Scientist: The target is the growth inhibitor PemK from Pseudomonadota: MSDKFQRGDIVLYPYLWRWQNNIHPHRDHGEKDRPVCMILAIKDKEGLTHILLLPISSKPPSHDQKAIEIPGLELRRANLTRYKRGWITVSECNYDVIEKSYHFDARRETIGRFSEAFLEEIRLAFAPFLATGSAKVSRT

The starting design is a 72-residue minibinder: MSLKEILKEKLEKVKDKEDVDEVLDKHEEEIEEIGSDEKKKEIFLNLVEKAIKVFPESANIIGFLIKLFKNQ

In silico complex, binder last:
């Protein structure tokens, strides 16, 4: 089941923004689904799949967020054509474990993928935020 | 060989080597705790090997993984 998901896949997920987590720290539930990109998906020796998820939005980033505007060709490639303009946020992420998640629906099909070149751009932009402990919102 | 020394060896190919000692020193207690449990150590090292292939630029991915294991 989890083997059908890999780094770069785009799925619907009830993403919890860092500002939402800060305002309601006990909030585990009730976020609406949005497209997210799996920038990391690694399976451990016990068979658990650890994922880092970056959110996609139709709105430009707020001043506390850093995002990349998704090129129109990449929106089409990824089956995100309902978006006139889209941004992928790279300054925060959600962390989850697929097999134990209350939030990740492994029965859903992936929406699509970006090109490898754009995925690399996203990865490079996100990597510096790995040093920032507050950038991660754990959903486990 | 201690978990800290194993991590230094695995991080030899990381592009920004100046970060390695900083990250390992910052998380020394967590590293010792993980290293004292052979099962945790094995799972952690397996994740490290996979994660550094994705983020080879610095040791920051290792600090990130250490924090994940602390919260589990």

Where does it sit?

Colleague: Binder helices 3 and 4 and their connecting loop cover target strands bearing L40, I42, H50 and Y95, and a target helix bearing R123, F126 and L130. The target's K45 and E46 form a charged edge. The structures are computed, and every effect on binding is a judgment from a predicted interface, not a measurement.

Scientist: Could you tell me whether the first round, L3I, K39E and N60E, makes this a weaker binder?

Colleague: Not weaker, just equivalent in the prediction, so the start remains our working design. Binder position 3 has no steady target contact. K39E turns a salt bridge with target E46 into a like-charge pairing, while N60E keeps target A131 but loses L130. That salt bridge appears dispensable.

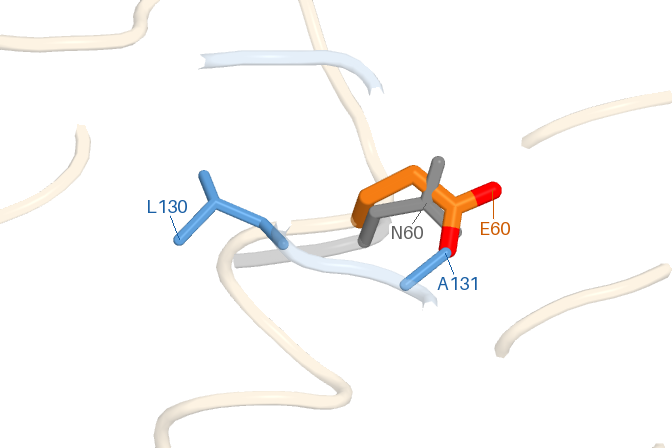
N60E beside target L130 and A131, with the old side chain gray, the new one orange and target residues blue. Here and below, any dashes link polar atoms that lie close in one sampled model; the discussion ignores those that don't recur across predictions.

Scientist: Which better describes L47G with N60D and I61V: stronger than the working design, or weaker?

Colleague: Far weaker, as predicted, with no reliable placement on the target. Binder L47 lay against target I42, D44 and H50, and binder N60 and I61 against target L130. Glycine and valine plausibly leave gaps, though no single substitution can be blamed.

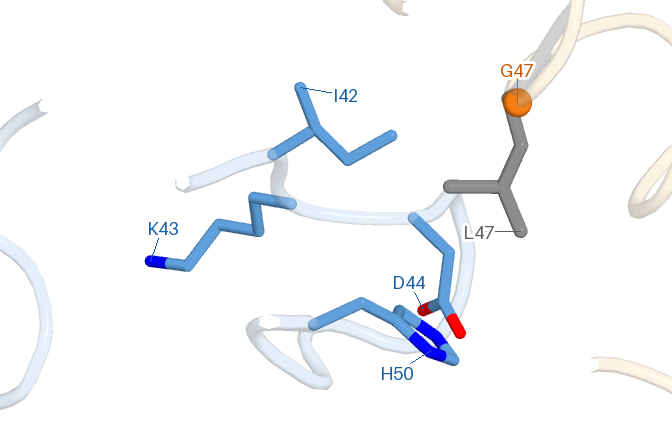
L47G overlaid on the earlier pose, with target I42, K43, D44 and H50.

Scientist: Would I regret ordering K39L, V54F and N60S, binding-wise?

Colleague: Probably; predicted binding gets much worse, and the pose is uncertain. Binder V54 nestled against target R7 and L40, its backbone hydrogen-bonded to R123. Phenylalanine may be too bulky there, but the other substitutions also alter contacting residues.

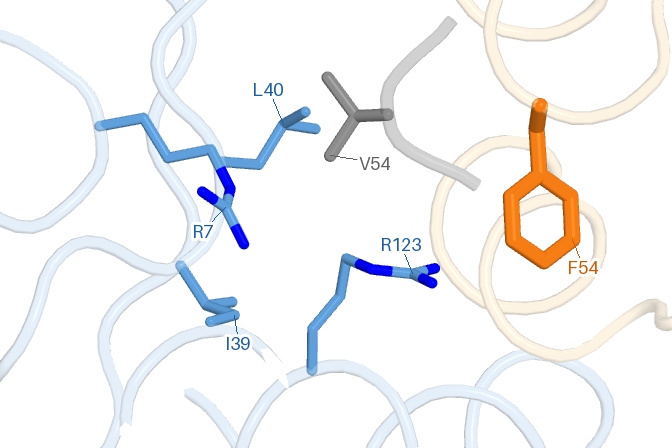
V54F overlaid on the earlier pose, with target R7, I39, L40 and R123.

Scientist: Is it true or false that V54E with P56W binds more poorly?

Colleague: True, by a wide predicted margin, and no convincing complex emerges. V54E would put a charge beside the target's hydrophobic L40. P56W swaps a rigid loop residue that only grazed target R123 for a large ring. Either could disturb the fit.

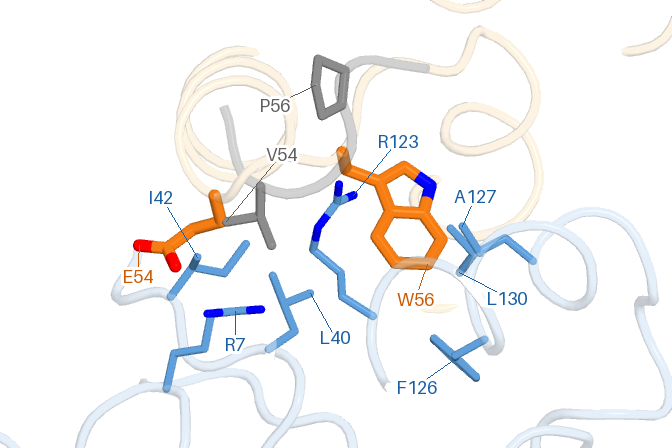
P56W and V54E overlaid on the earlier pose, with target R7, L40, I42, R123, F126, A127 and L130.

Scientist: If the binder carried L68Y, would binding get stronger?

Colleague: Yes, much stronger in the prediction, and L68Y enters the working design. In helix 4, leucine touched target Y95 and K136; tyrosine reaches H50, Y95, V97 and T140. Binder F55 also gains target I39, and binder F64 a backbone hydrogen bond to target K136. The larger aromatic side chain seems to fill this strand surface better, with a hydroxyl suited to its polar rim.

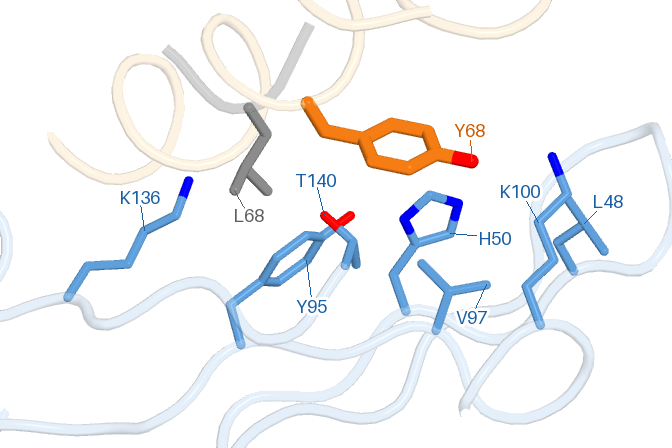
L68Y among target L48, H50, Y95, V97, K100, K136 and T140.

Scientist: Up, down or flat: how does N46D affect binding?

Colleague: Flat, as modelled, so it is not kept. Both side chains rest on target K45 from helix 3. Aspartate hydrogen-bonds to that lysine's backbone, while binder Y68 loses target T140. A complementary charge here apparently adds little.

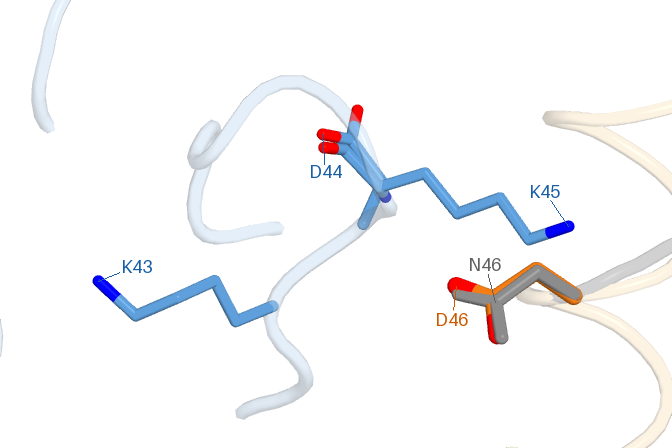
N46D beside target K43, D44 and K45.

Scientist: I wonder whether I43D with K67S makes a weaker binder.

Colleague: Not weaker; predicted stronger, in fact, and both join the working design. Binder I43 lay against the target's acidic D44 and E46, and aspartate now puts a like charge near E46. Binder position 67 only brushes target K136 either way, and binder Y68 loses target T140. These contacts don't explain the gain.

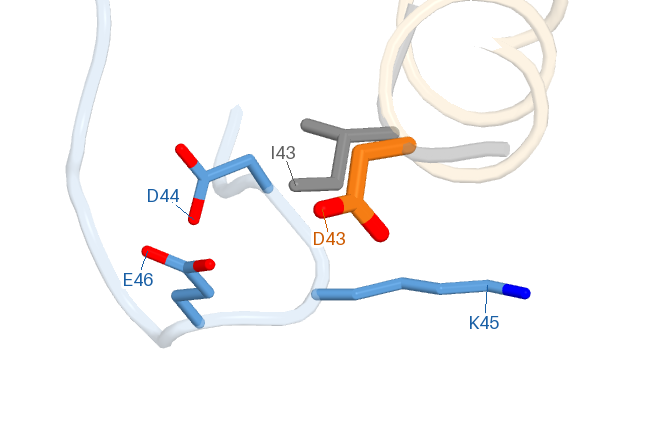
I43D beside target D44, K45 and E46.

Scientist: Is the variant with L47F and P56E a stronger binder or a weaker one?

Colleague: A much weaker one computationally, without a dependable pose. The space binder L47 fills among target I42, D44 and H50 may not accept a rigid ring. Alternatively, losing proline may loosen the binder's loop; this round cannot separate them.

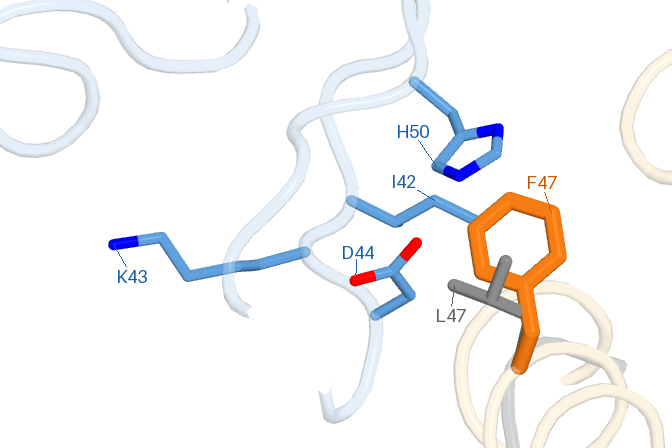
L47F overlaid on the earlier pose, with target I42, K43, D44 and H50.

Scientist: Is A51M with V54D an order I'd regret?

Colleague: Probably; expected binding falls sharply, and the binder finds no settled position. Its small A51 just skimmed target I42, so methionine could crowd helix 3. Aspartate at binder position 54 would have to shed water to lie against target L40, which is usually costly.

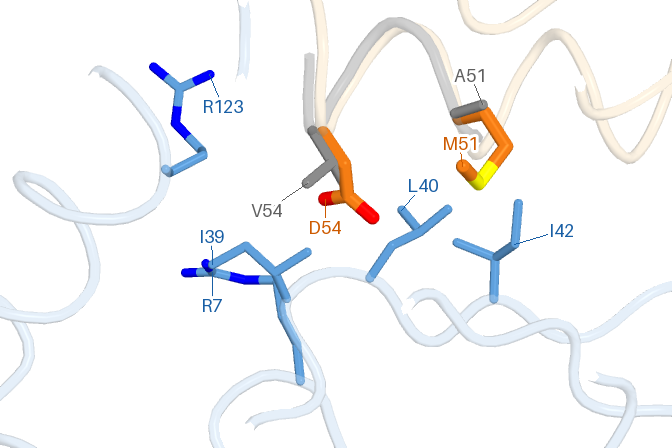
V54D and A51M overlaid on the earlier pose, with target R7, I39, L40, I42 and R123.

Scientist: Would someone be right to think E57L binds more poorly?

Colleague: Yes, far more poorly by prediction. The binder's loop glutamate formed a salt bridge with target R123, whereas leucine makes no lasting contact. Binder N60 also slips off target L130, though binder D43 gains target K45. As a lone substitution, it suggests this charge pair matters.

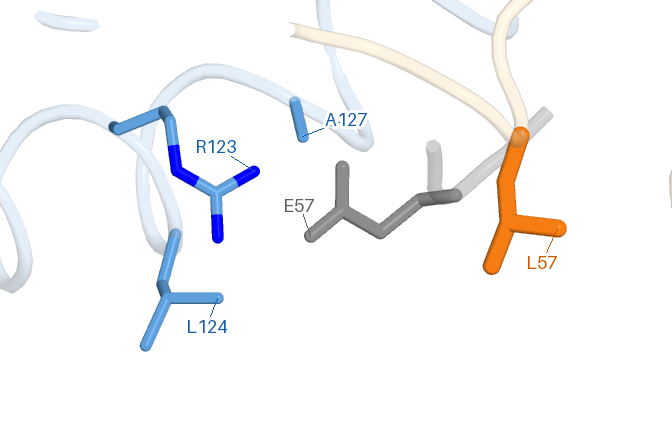
E57L beside target R123, L124 and A127.

Scientist: Would F55D strengthen binding?

Colleague: No, it is predicted to weaken it greatly, leaving no trustworthy pose. From the binder's loop, F55 touches target I39, L40, R123, F126, A127 and L130, bridging strand and helix. A short, charged aspartate presumably cannot fill that largely hydrophobic pocket.

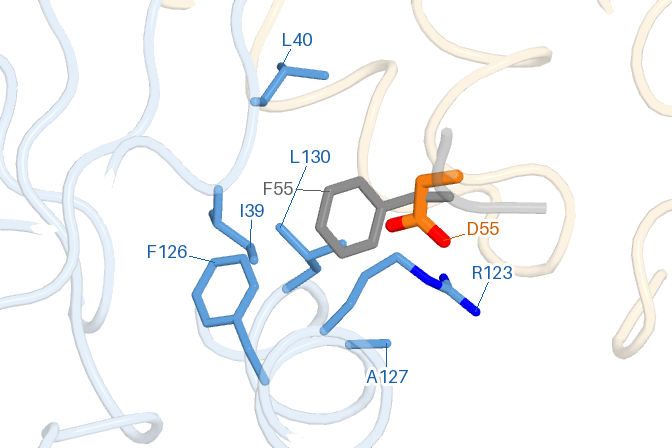
F55D overlaid on the earlier pose, with target I39, L40, R123, F126, A127 and L130.

Scientist: Up, down or flat for L47V, N60L and F69W?

Colleague: Far down, as computed. The shorter valine keeps target I42 and D44 but loses H50, which the tryptophan now touches. N60L retains target L130 and A131. Binder F55 loses target I39, and binder Y68 loses a hydrogen bond it had with target K100, so the combination may unsettle both aromatic residues.

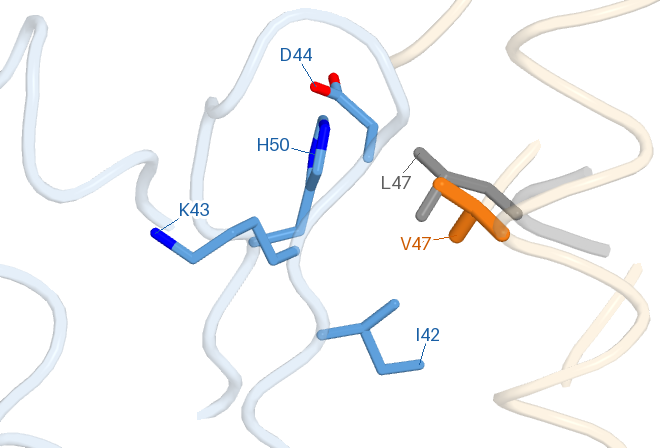
L47V beside target I42, K43, D44 and H50.

Scientist: Can you tell me if N60G with Y68K weakens the binder?

Colleague: Yes, severely in the prediction. Lysine keeps target Y95 and hydrogen-bonds to S138, but gives up H50, V97 and K100 and sits near the target's positive K136. Glycine scarcely reaches target L130 and A131. Losing the tyrosine is a likely cause, though not an isolated one.

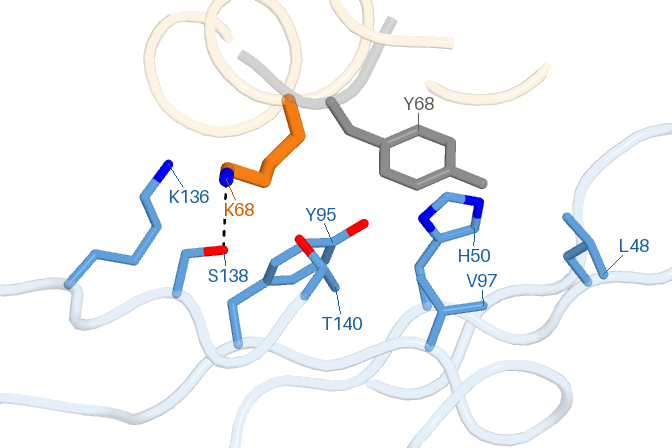
Y68K among target L48, H50, Y95, V97, K136, S138 and T140.

Scientist: Stronger or weaker with K50R and L65I?

Colleague: Neither; modelled binding is equivalent, and the working design stands. Like lysine, arginine lies along target I42 and hydrogen-bonds to the K43 backbone, as suits a long chain with a donor tip. L65I loses only a glancing contact with target H50.

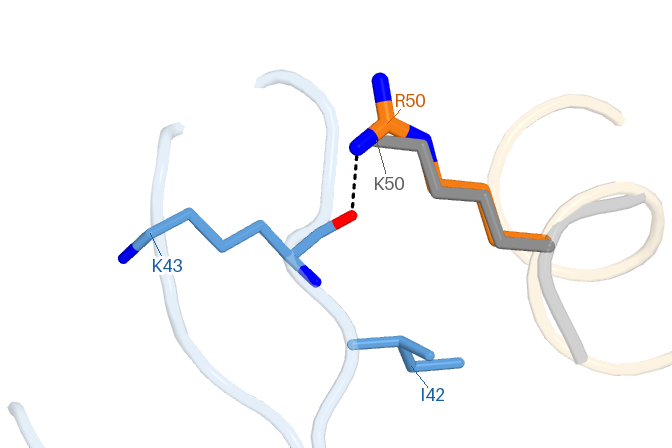
K50R beside target I42 and K43.

Scientist: Would I regret ordering E22K, N60G and S67K?

Colleague: No, predicted binding improves, and the working design takes all three. Helix 2 now engages: binder K22 touches target T132, while binder D19 meets target A131 and hydrogen-bonds to T132's side chain and backbone. N60G trades packing against target L130 and A131 for a backbone hydrogen bond to K136. Binder I61 leaves target L130, and the restored binder K67 has no steady contact. Glycine may let the target loop approach, but the credit belongs to the set.

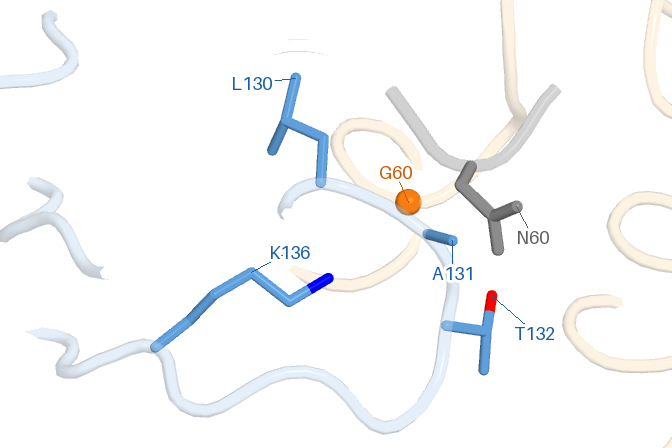
N60G beside target L130, A131, T132 and K136.

Scientist: In your opinion, does the variant with D19N, L47V and G60R bind more poorly, or not?

Colleague: It does, with a large predicted loss. Arginine touches target A131 and hydrogen-bonds to its backbone, but binder N19 disengages, and binder K22 and V23 leave target T132. Valine keeps target I42, D44 and H50 this time. Bulk at binder position 60, or the lost aspartate, may release helix 2.

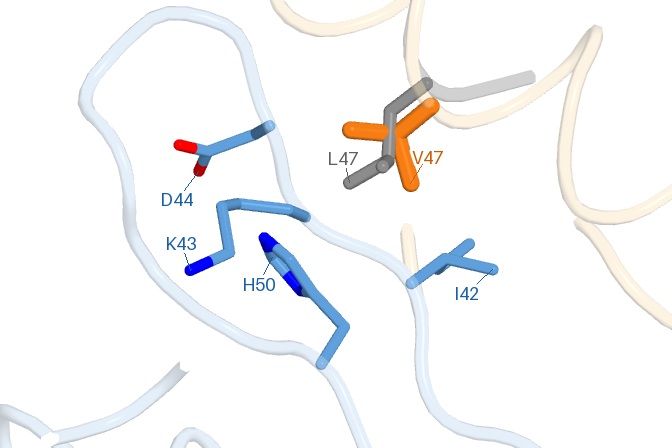
L47V with target I42, K43, D44 and H50.

Scientist: With N46Y and K50Q, would binding get stronger?

Colleague: No, it is expected to weaken greatly. Tyrosine adds target D44 to its K45 contact, and glutamine preserves the contacts with target I42 and K43, though without lysine's charge. Farther away, binder D19 loses its hold on target A131 and T132. The local contacts don't account for the drop.

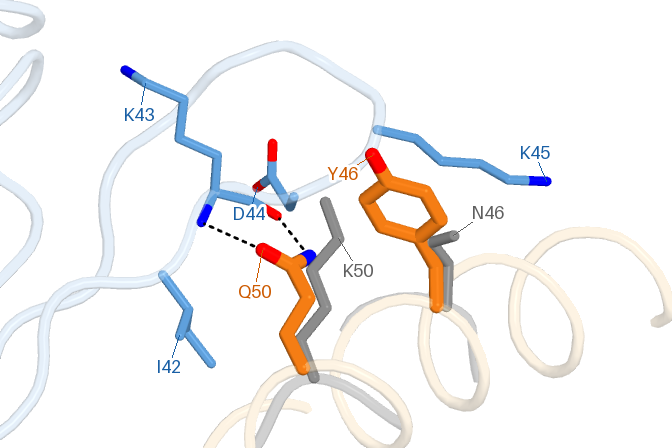
K50Q and N46Y beside target I42, K43, D44 and K45.

Scientist: Up, down or flat for Y68Q with F69I?

Colleague: Steeply down in the prediction. Glutamine retains only target Y95, losing H50, V97, T140 and the K100 hydrogen bond. Binder position 69 has no steady contact either way, and binder D19 again loses its bonds to target T132. Glutamine probably cannot cover the tyrosine's surface, although F69I could affect the binder's fold.

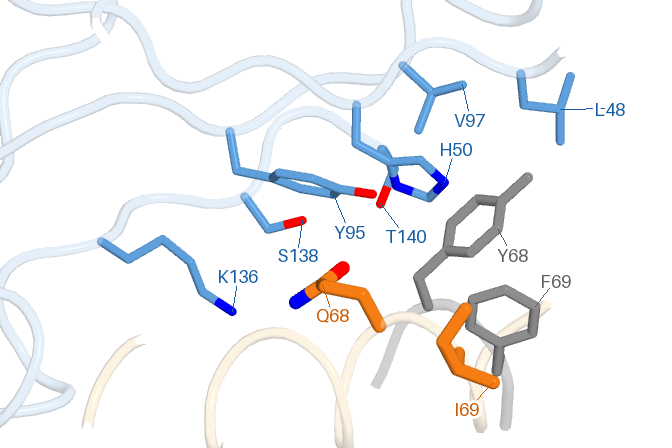
Y68Q and F69I with target L48, H50, Y95, V97, K136, S138 and T140.

Scientist: I wonder whether D19I with Q72F makes it a weaker binder.

Colleague: Yes, much weaker as modelled. Isoleucine cannot reproduce aspartate's hydrogen bonds to target T132, nor phenylalanine the terminal glutamine's bond to target K100. Neither stays in contact, and binder K22 and V23 also leave target T132. At least one of these positions seems to need its polar group.

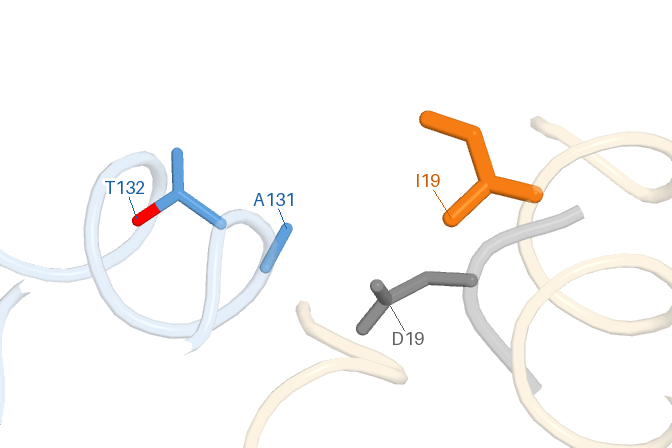
D19I beside target A131 and T132.

Scientist: Which design is best overall?

Colleague: The one carrying E22K, I43D, N60G and L68Y, predicted to bind far better than the start, with a confidently modelled interface: MSLKEILKEKLEKVKDKEDVDKVLDKHEEEIEEIGSDEKKKEDFLNLVEKAIKVFPESAGIIGFLIKYFKNQ

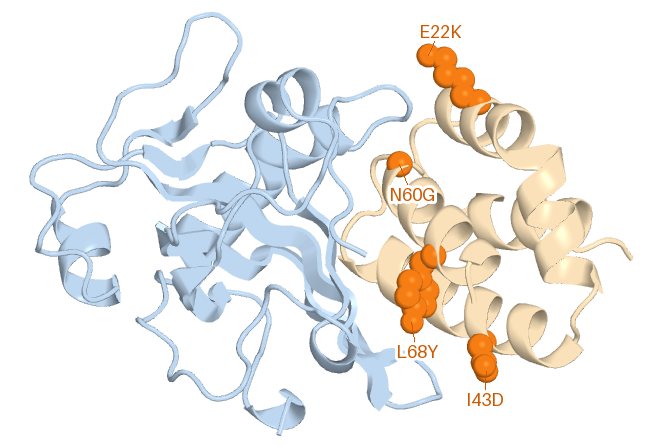
The final complex, with the target pale blue, the binder pale orange and side chains that differ from the start as orange spheres.

Scientist: So what does PemK want from a binder?

Colleague: The predictions favor two aromatic anchors and a salt bridge, each supported by a lone substitution. Binder F55 fills the pocket around target L40, F126 and L130; binder Y68 covers target H50, Y95 and V97; and binder E57 pairs with target R123.

Combined substitutions give softer evidence. They favor medium-sized hydrophobic residues at binder positions 47 and 54 against the target strand, and lysine or arginine at 50. Binder G60 with K22 and D19 is favored beside the target's T132 loop. Near target K45 and E46, acidic binder residues are tolerated.

The predictions argue against charge at binder positions 54 and 55, shrinking or enlarging L47, replacing P56, trading Y68 for a flexible polar chain, and combinations that pull helix 2 away from target T132.